A helical surface that mixes exposed leucines with arginines, aspartates and neutral amides poses a chemical problem: a binder has to cover greasy side chains without stranding the polar groups beside them. Here that surface belongs to a DUF5130 family protein from Actinomycetes, and the binder is a 112-residue nanobody.

Target sequence: MRSAPRHRRLQEAELMAPGSDFSRAQRLELQRSIDLGRQICGLGFGVFIGELPAGRESAEAAHARLADPAGAVLIAADPSARTIEIVTGTHAMRVLDDRSCELAVLAMKSSFEAGDLVGGVRDAVNLLAQRARAPRVMHQDEPA

Starting nanobody: EVQLVESGGGLVQAGGSLRLSCVASGIDFSKRVMAWYRQPPGNERDWVATILGSITLYADSVKGRFTVSRDNAKNTLYLQMNSLEPEDTATYYCWDARNGIWGQGTLVTVSS

Predicted structure:
Amino acid sequence: MRSAPRHRRLQEAELMAPGSDFSRAQRLELQRSIDLGRQICGLGFGVFIGELPAGRESAEAAHARLADPAGAVLIAADPSARTIEIVTGTHAMRVLDDRSCELAVLAMKSSFEAGDLVGGVRDAVNLLAQRARAPRVMHQDEPA
Amino acid sequence: EVQLVESGGGLVQAGGSLRLSCVASGIDFSKRVMAWYRQPPGNERDWVATILGSITLYADSVKGRFTVSRDNAKNTLYLQMNSLEPEDTATYYCWDARNGIWGQGTLVTVSS
């Protein structure tokens, strides 16, 4: 590949992993999931499916290339190494706890083992977005 | 044609118990991430519990009092609510992560 990667394309269009074949319908579904996640919770979602030669460090480097890393969540999967990483930016981690990310990874692993990468990512984005949608953050001493 | 239908809500005294049900149609229940959320009067929906297979997670406010479970043969998700408190008053919704859909909700009112 001769063109330099673009950060906006990594954030929104890096749904295609090197060496994997997604149909046009699958790419549209993944993009729709990403768009809906941002709509629900305000965080950016990035999806990278491809080689992560340094595992989590590779995922962190990809996350840093997103347009607004602090407000972004990267879902990164390496199918050949069978690894999944979720990287949350500094603002994203205030609304997403580690337990929700761990559950999202487990859900993705389950779907990936059944051969359903698109469904696994959709589950994870929907789950994380609903958990990141802020509940009432102010403590109330009396009914509103 | 995916549908989620909650039931089992009602009026209960503080300290009491209820079991909510969510019957799903049009989906394969066994490998889905399913969750319960609740919407207290005048507030936004809050997460309550999540289940994937045998793995369960709970909001801190309900740990030890609520248990989420599923019966895959009946395509039904359950929420067993014990030691209910007035602040548990809410409309309870079941949710399917794959499709991002909600049920219609079932109202639980806990009186003092």
């Amino acid at each position: 590949m001769r063109s330099a990667p673009r950060h906006r394309r990594l954030q929104e269009a890096e749904l295609m992993a090197p060496g994997s074949d997604f149909s046009r319908a699958q790419r549209l579904e993944l993009q729709r999931s990403i768009d809906l996640g941002r709509q629900i919770c305000g965080l950016g979602f990035g999806v990278f499916i491809g080689e992560l030669p340094a595992g989590r460090e590779s995922a962190e480097a990809a996350h840093a290339r997103l347009a607004d890393p602090a407000g972004a969540v990267l879902i990164a999967a390496d199918p050949s190494a069978r690894t999944i990483e979720i990287v949350t930016g500094t603002h994203a981690m205030r609304v997403l706890d580690d337990r929700s990310c761990e559950l999202a990874v487990l859900a993705m692993k389950s779907s990936f083992e059944a051969g359903d990468l698109v469904g696994g990512v959709r589950d994870a984005v929907n789950l994380l977005a609903q958990r990141a949608r802020a509940p009432r953050v102010m403590h109330q001493d009396e009914p509103a | 044609e995916v549908q989620l239908v909650e039931s089992g809500g009602g009026l209960v005294q503080a300290g009491g118990s209820l079991r909510l049900s969510c019957v799903a149609s049009g989906i394969d229940f066994s490998k889905r991430v399913m969750a319960w959320y609740r919407q207290p009067p005048g507030n936004e929906r809050d997460w309550v519990a999540t289940i994937l297979g045998s793995i369960t997670l709970y909001a801190d406010s309900v740990k030890g009092r609520f248990t989420v479970s599923r019966d895959n043969a009946k395509n039904t998700l359950y929420l067993q609510m014990n030691s209910l408190e007035p602040e548990d008053t809410a409309t309870y919704y079941c949710w399917d992560a794959r499709n991002g859909i909600w049920g219609q909700g079932t109202l639980v009112t806990v009186s003092s």

All structures and effects on binding are computed, not measured, and reflect how a prediction model judges the interface. Residues are numbered sequentially along each chain, not by an antibody scheme.

At the start, the nanobody's CDR2 loop lies against target Arg99, Leu103, Leu106 and Ala107. Its CDR3 loop meets the target between Ser111 and Gln130, while framework Trp47 and Trp102 rest on target Arg131 and Gln130, respectively.

In round 1, the Gly100→Asn variant is predicted to bind the target better. The glycine, in CDR3, only grazes target Asn126, whereas asparagine reaches out to hydrogen-bond with target Gln130. A modest side chain that engages this little-used patch probably accounts for the gain. The mutation is carried forward.

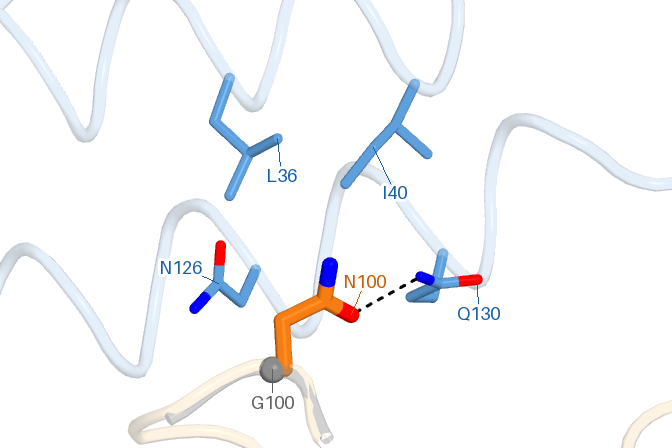
Gly100→Asn, with the old residue in gray, the new one in orange, and target Leu36, Ile40, Asn126 and Gln130 in blue. The close-ups each come from a single predicted structure, whose polar contacts are dashed; the text goes by what most predictions agree on, which may be fewer bonds.

As a result of Arg98→Lys in round 2, much predicted affinity is lost. This CDR3 arginine forms salt bridges with target Asp116 and Asp123 and hydrogen-bonds to target Ser111 and the Gly119 backbone, while its own backbone bonds to target Arg122 and Asp123. The lysine variant cannot be placed reliably on the target. Lysine keeps the charge, so the site seems to need the flat guanidinium group, which donates hydrogen bonds in several directions.

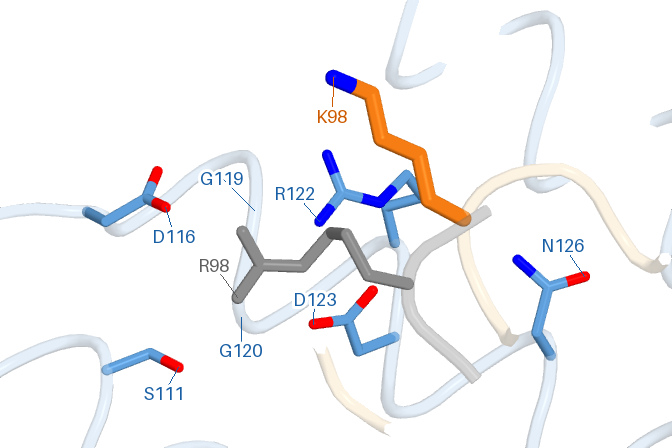
Arg98→Lys among target residues including Ser111, Asp116, Gly119 and Asp123.

Swapped into the best design so far in round 3, Asn100→Trp severely impairs modelled binding. The hydrogen bond to target Gln130 gives way to packing against target Ile40, Asn126, Ala129 and Gln130, and binder Tyr37 also comes to touch Gln130. Broader contact need not mean a better fit: the rigid ring may be too bulky to make up for the lost bond.

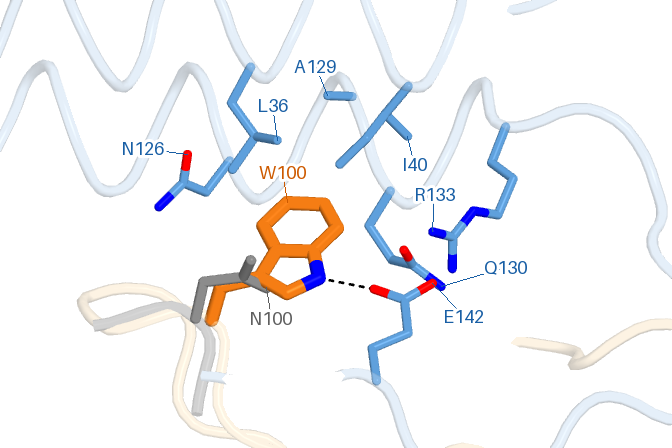
Asn100→Trp beside target residues including Ile40, Asn126, Ala129 and Gln130.

As far as predicted binding goes, Ala97→Gln in round 4 is highly detrimental. Ala97, in CDR3, hydrogen-bonds through its backbone to target Asn126, and with glutamine no trustworthy arrangement of the complex emerges. A backbone lying this close to the target may leave little room for a longer side chain.

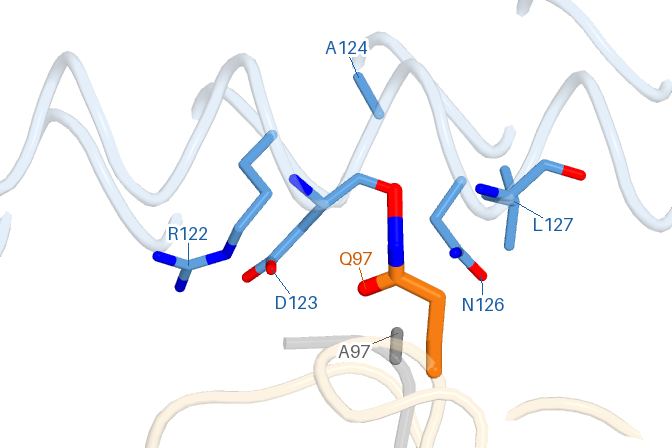
Ala97→Gln with target Arg122, Asp123, Ala124, Asn126 and Leu127.

In round 5, Trp95→Ser is very harmful to computed binding. The CDR3 tryptophan spreads its indole ring across target Asn126, Leu127 and Gln130, while the serine variant has no well-defined position on the target. Serine is presumably far too small to cover that stretch of helix.

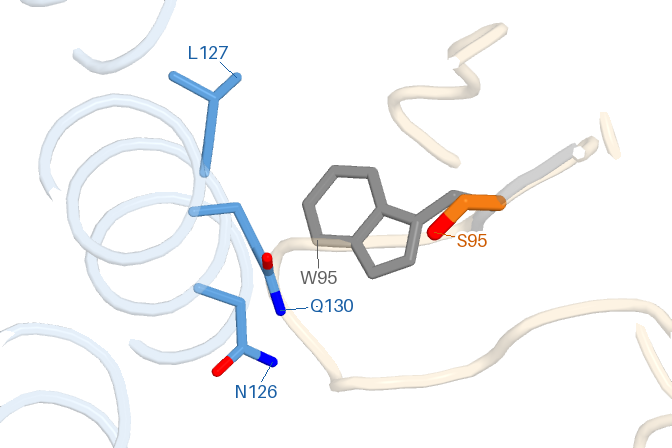
Trp95→Ser, laid onto the earlier design's pose, with target Asn126, Leu127 and Gln130.

For the Trp95→Phe variant of round 6, the interface is predicted to bind far worse. Phenylalanine still touches target Gln130 but gives up Asn126 and Leu127. New contacts from binder Ala97 to target Leu127 and from binder Asn100 to target Asn126 do not compensate. Being aromatic is apparently not enough without the full span of the indole.

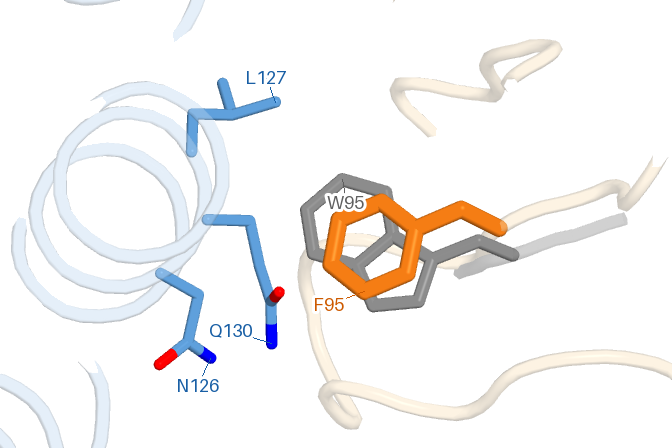
Trp95→Phe next to target Asn126, Leu127 and Gln130.

With Asn100→Val in round 7, expected affinity falls sharply. Valine trades the hydrogen bond to target Gln130 for contact with target Leu36 and Asn126, and binder Ile55 comes away from target Leu106. A short side chain that branches right beside the backbone may fit this position poorly, though the contacts alone do not establish that.

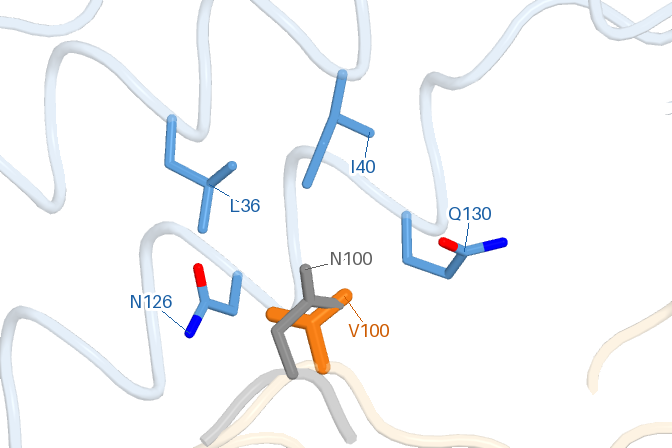
Asn100→Val with target Leu36, Ile40, Asn126 and Gln130.

Placed in the best design so far in round 8, Tyr58→Trp leaves predicted binding about the same. Either residue at this CDR2 position hydrogen-bonds to target Arg99 through its backbone, which is likely why the choice of ring matters little. Binder Lys63 is no longer near the like charge of target Arg99, to no evident benefit. Tyrosine stays.

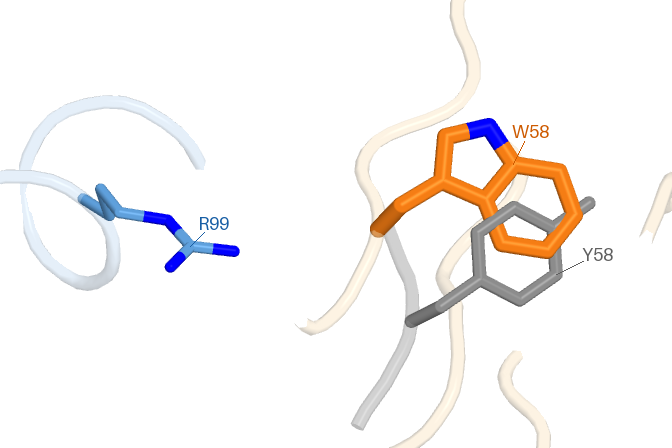
Tyr58→Trp beside target Arg99.

In terms of modelled binding, Trp95→Asn in round 9 is strongly detrimental. Where tryptophan lies across target Asn126, Leu127 and Gln130, asparagine yields no dependable model of the complex. An amide could in principle pair with the target's amides, but it seems no substitute for a broad ring.

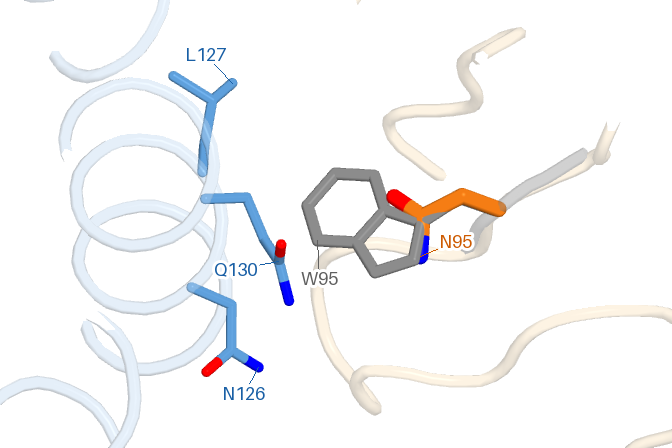
Trp95→Asn, laid onto the earlier design's pose, with target Asn126, Leu127 and Gln130.

In round 10, Leu57→Asp is beneficial for predicted binding. In the best design so far, this CDR2 leucine touches only target Leu103. Aspartate keeps that contact, settles against target Arg99 and forms a salt bridge with it, the likeliest source of the gain. Like-charge pairings shift too: binder Lys63 and Arg98 lose theirs with target Arg99 and Arg122, respectively, while binder Arg45 approaches target Arg133. Asp57 is carried forward alongside Asn100.

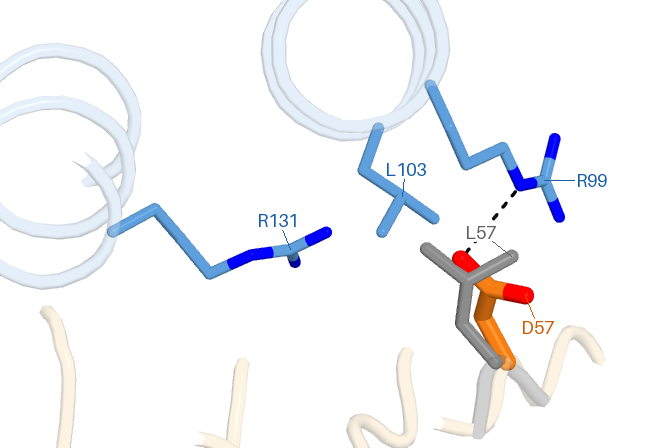
Leu57→Asp with target Arg99, Leu103 and Arg131.

The Ser54→Asp variant of round 11 is predicted to bind much as before. Neither residue at this CDR2 position makes lasting contact with the target. Added negative charge appears to do little without a partner in reach, and serine is retained.

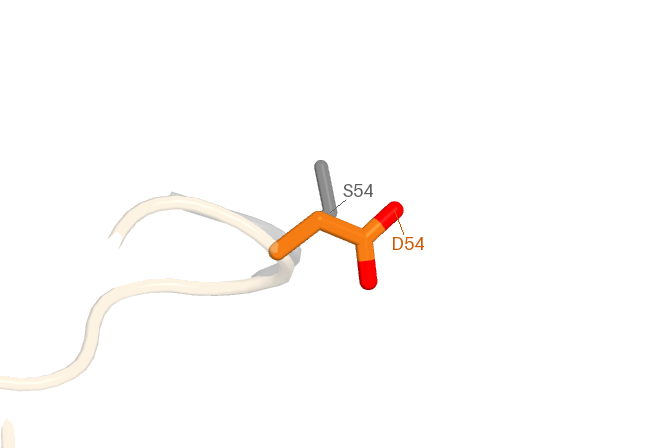
Ser54→Asp, with no target residue near enough to be drawn.

As a result of Ile55→Val in round 12, computed affinity is neither appreciably gained nor lost. Both side chains rest on target Leu106 from CDR2, so isoleucine's extra carbon looks dispensable for this hydrophobic contact. The design keeps isoleucine.

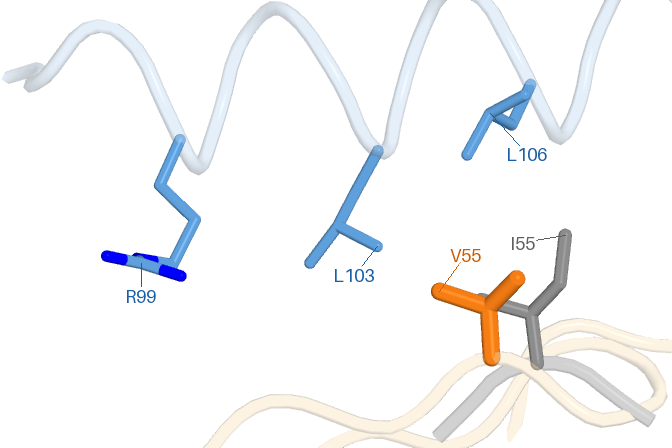
Ile55→Val near target Arg99, Leu103 and Leu106.

Introduced into the best design so far in round 13, Asn100→Leu does not noticeably alter predicted binding. Asparagine, which by now also touches target Leu36, hydrogen-bonds to target Gln130; leucine instead lies against target Leu36, Ile40 and Asn126. Elsewhere, binder Val33 meets target Leu127, binder Tyr37 meets target Gln130, and binder Arg45 exchanges its like-charge encounter with target Arg133 for a backbone hydrogen bond.

The bond to target Gln130 thus seems replaceable by well-fitted hydrophobic packing. Leucine reaches farther than valine and is less bulky than tryptophan, although those variants also lack Asp57, which limits the comparison. Asparagine remains.

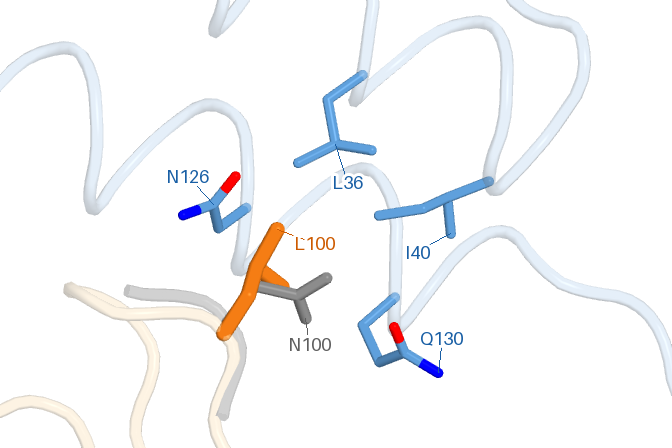
Asn100→Leu alongside target Leu36, Ile40, Asn126 and Gln130.

As far as expected binding goes, Ala97→His in round 14 is severely detrimental. The backbone hydrogen bond to target Asn126 survives, so the contacts do not explain the loss. Taken with the glutamine result, it suggests that this position needs a small side chain.

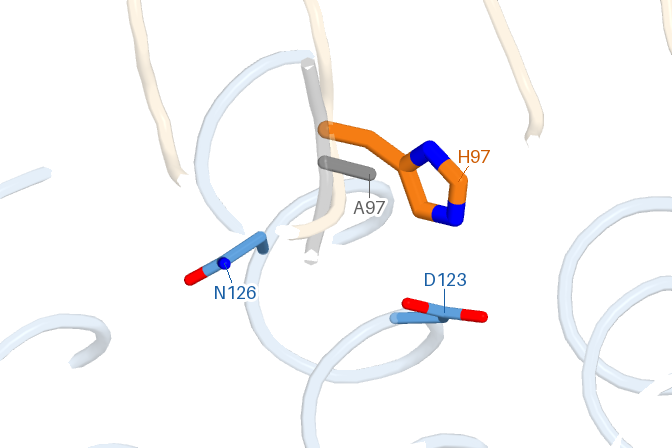
Ala97→His next to target Asp123 and Asn126.

In round 15, Arg98→Trp does great harm to modelled binding. Tryptophan still lies against target Gly119 and Arg122 and keeps the backbone bond to the latter. Gone are the salt bridges to target Asp116 and Asp123 and the hydrogen bonds to target Ser111, Gly119, Asp123 and Asn126. Binder Asp57 also loses its salt bridge with target Arg99. Bulk apparently cannot stand in for arginine's polar network.

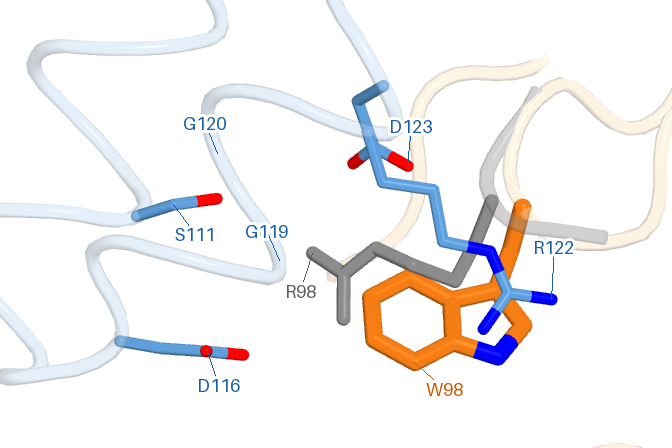
Arg98→Trp among target residues including Asp116, Gly119, Arg122 and Asp123.

For the Arg98→Asp variant of round 16, predicted binding is far worse. The complex is too uncertain for new contacts to be read. The mutation would put a short, negative side chain where arginine pairs with target Asp116 and Asp123, plausibly turning attraction into repulsion.

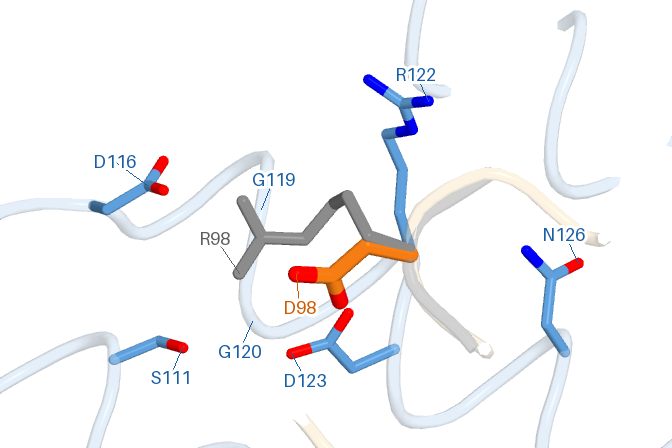
Arg98→Asp, laid onto the earlier design's pose, with target residues including Ser111, Asp116 and Asp123.

The best design overall comes from round 10 and carries Gly100→Asn and Leu57→Asp. It is predicted to bind far better than the starting nanobody, and its interface is modelled with confidence.

Final nanobody: EVQLVESGGGLVQAGGSLRLSCVASGIDFSKRVMAWYRQPPGNERDWVATILGSITDYADSVKGRFTVSRDNAKNTLYLQMNSLEPEDTATYYCWDARNNIWGQGTLVTVSS

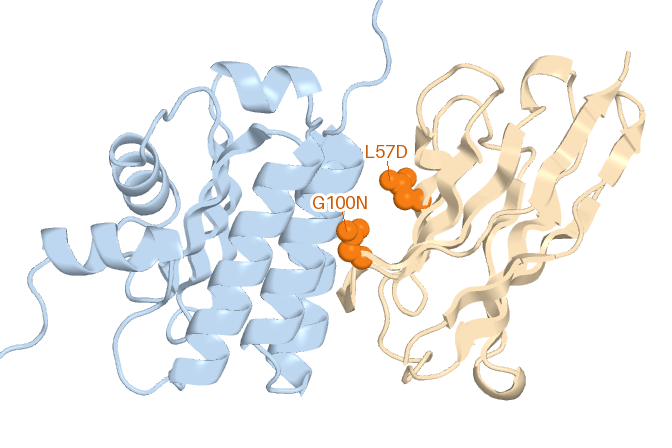
The whole final complex, with the target in pale blue, the binder in pale orange, and the side chains of binder Asp57 and Asn100 as orange spheres.

The predictions favor a binder anchored by CDR3, with Arg98 pairing with target Asp116 and Asp123, Trp95 covering target Asn126, Leu127 and Gln130, and a small Ala97 between them. Every replacement tried at these positions is very costly, even the conservative lysine at 98 and phenylalanine at 95. Binder position 100 suits asparagine, which bonds to target Gln130, or about equally leucine, which reaches target Leu36 and Ile40; valine and tryptophan are best avoided there.

In CDR2, the predictions favor aspartate at 57, opposite target Arg99, and accept either isoleucine or valine at 55 against target Leu106. They offer nothing for charge with no partner, as at binder position 54, or for a larger ring where only the backbone makes contact, as at 58.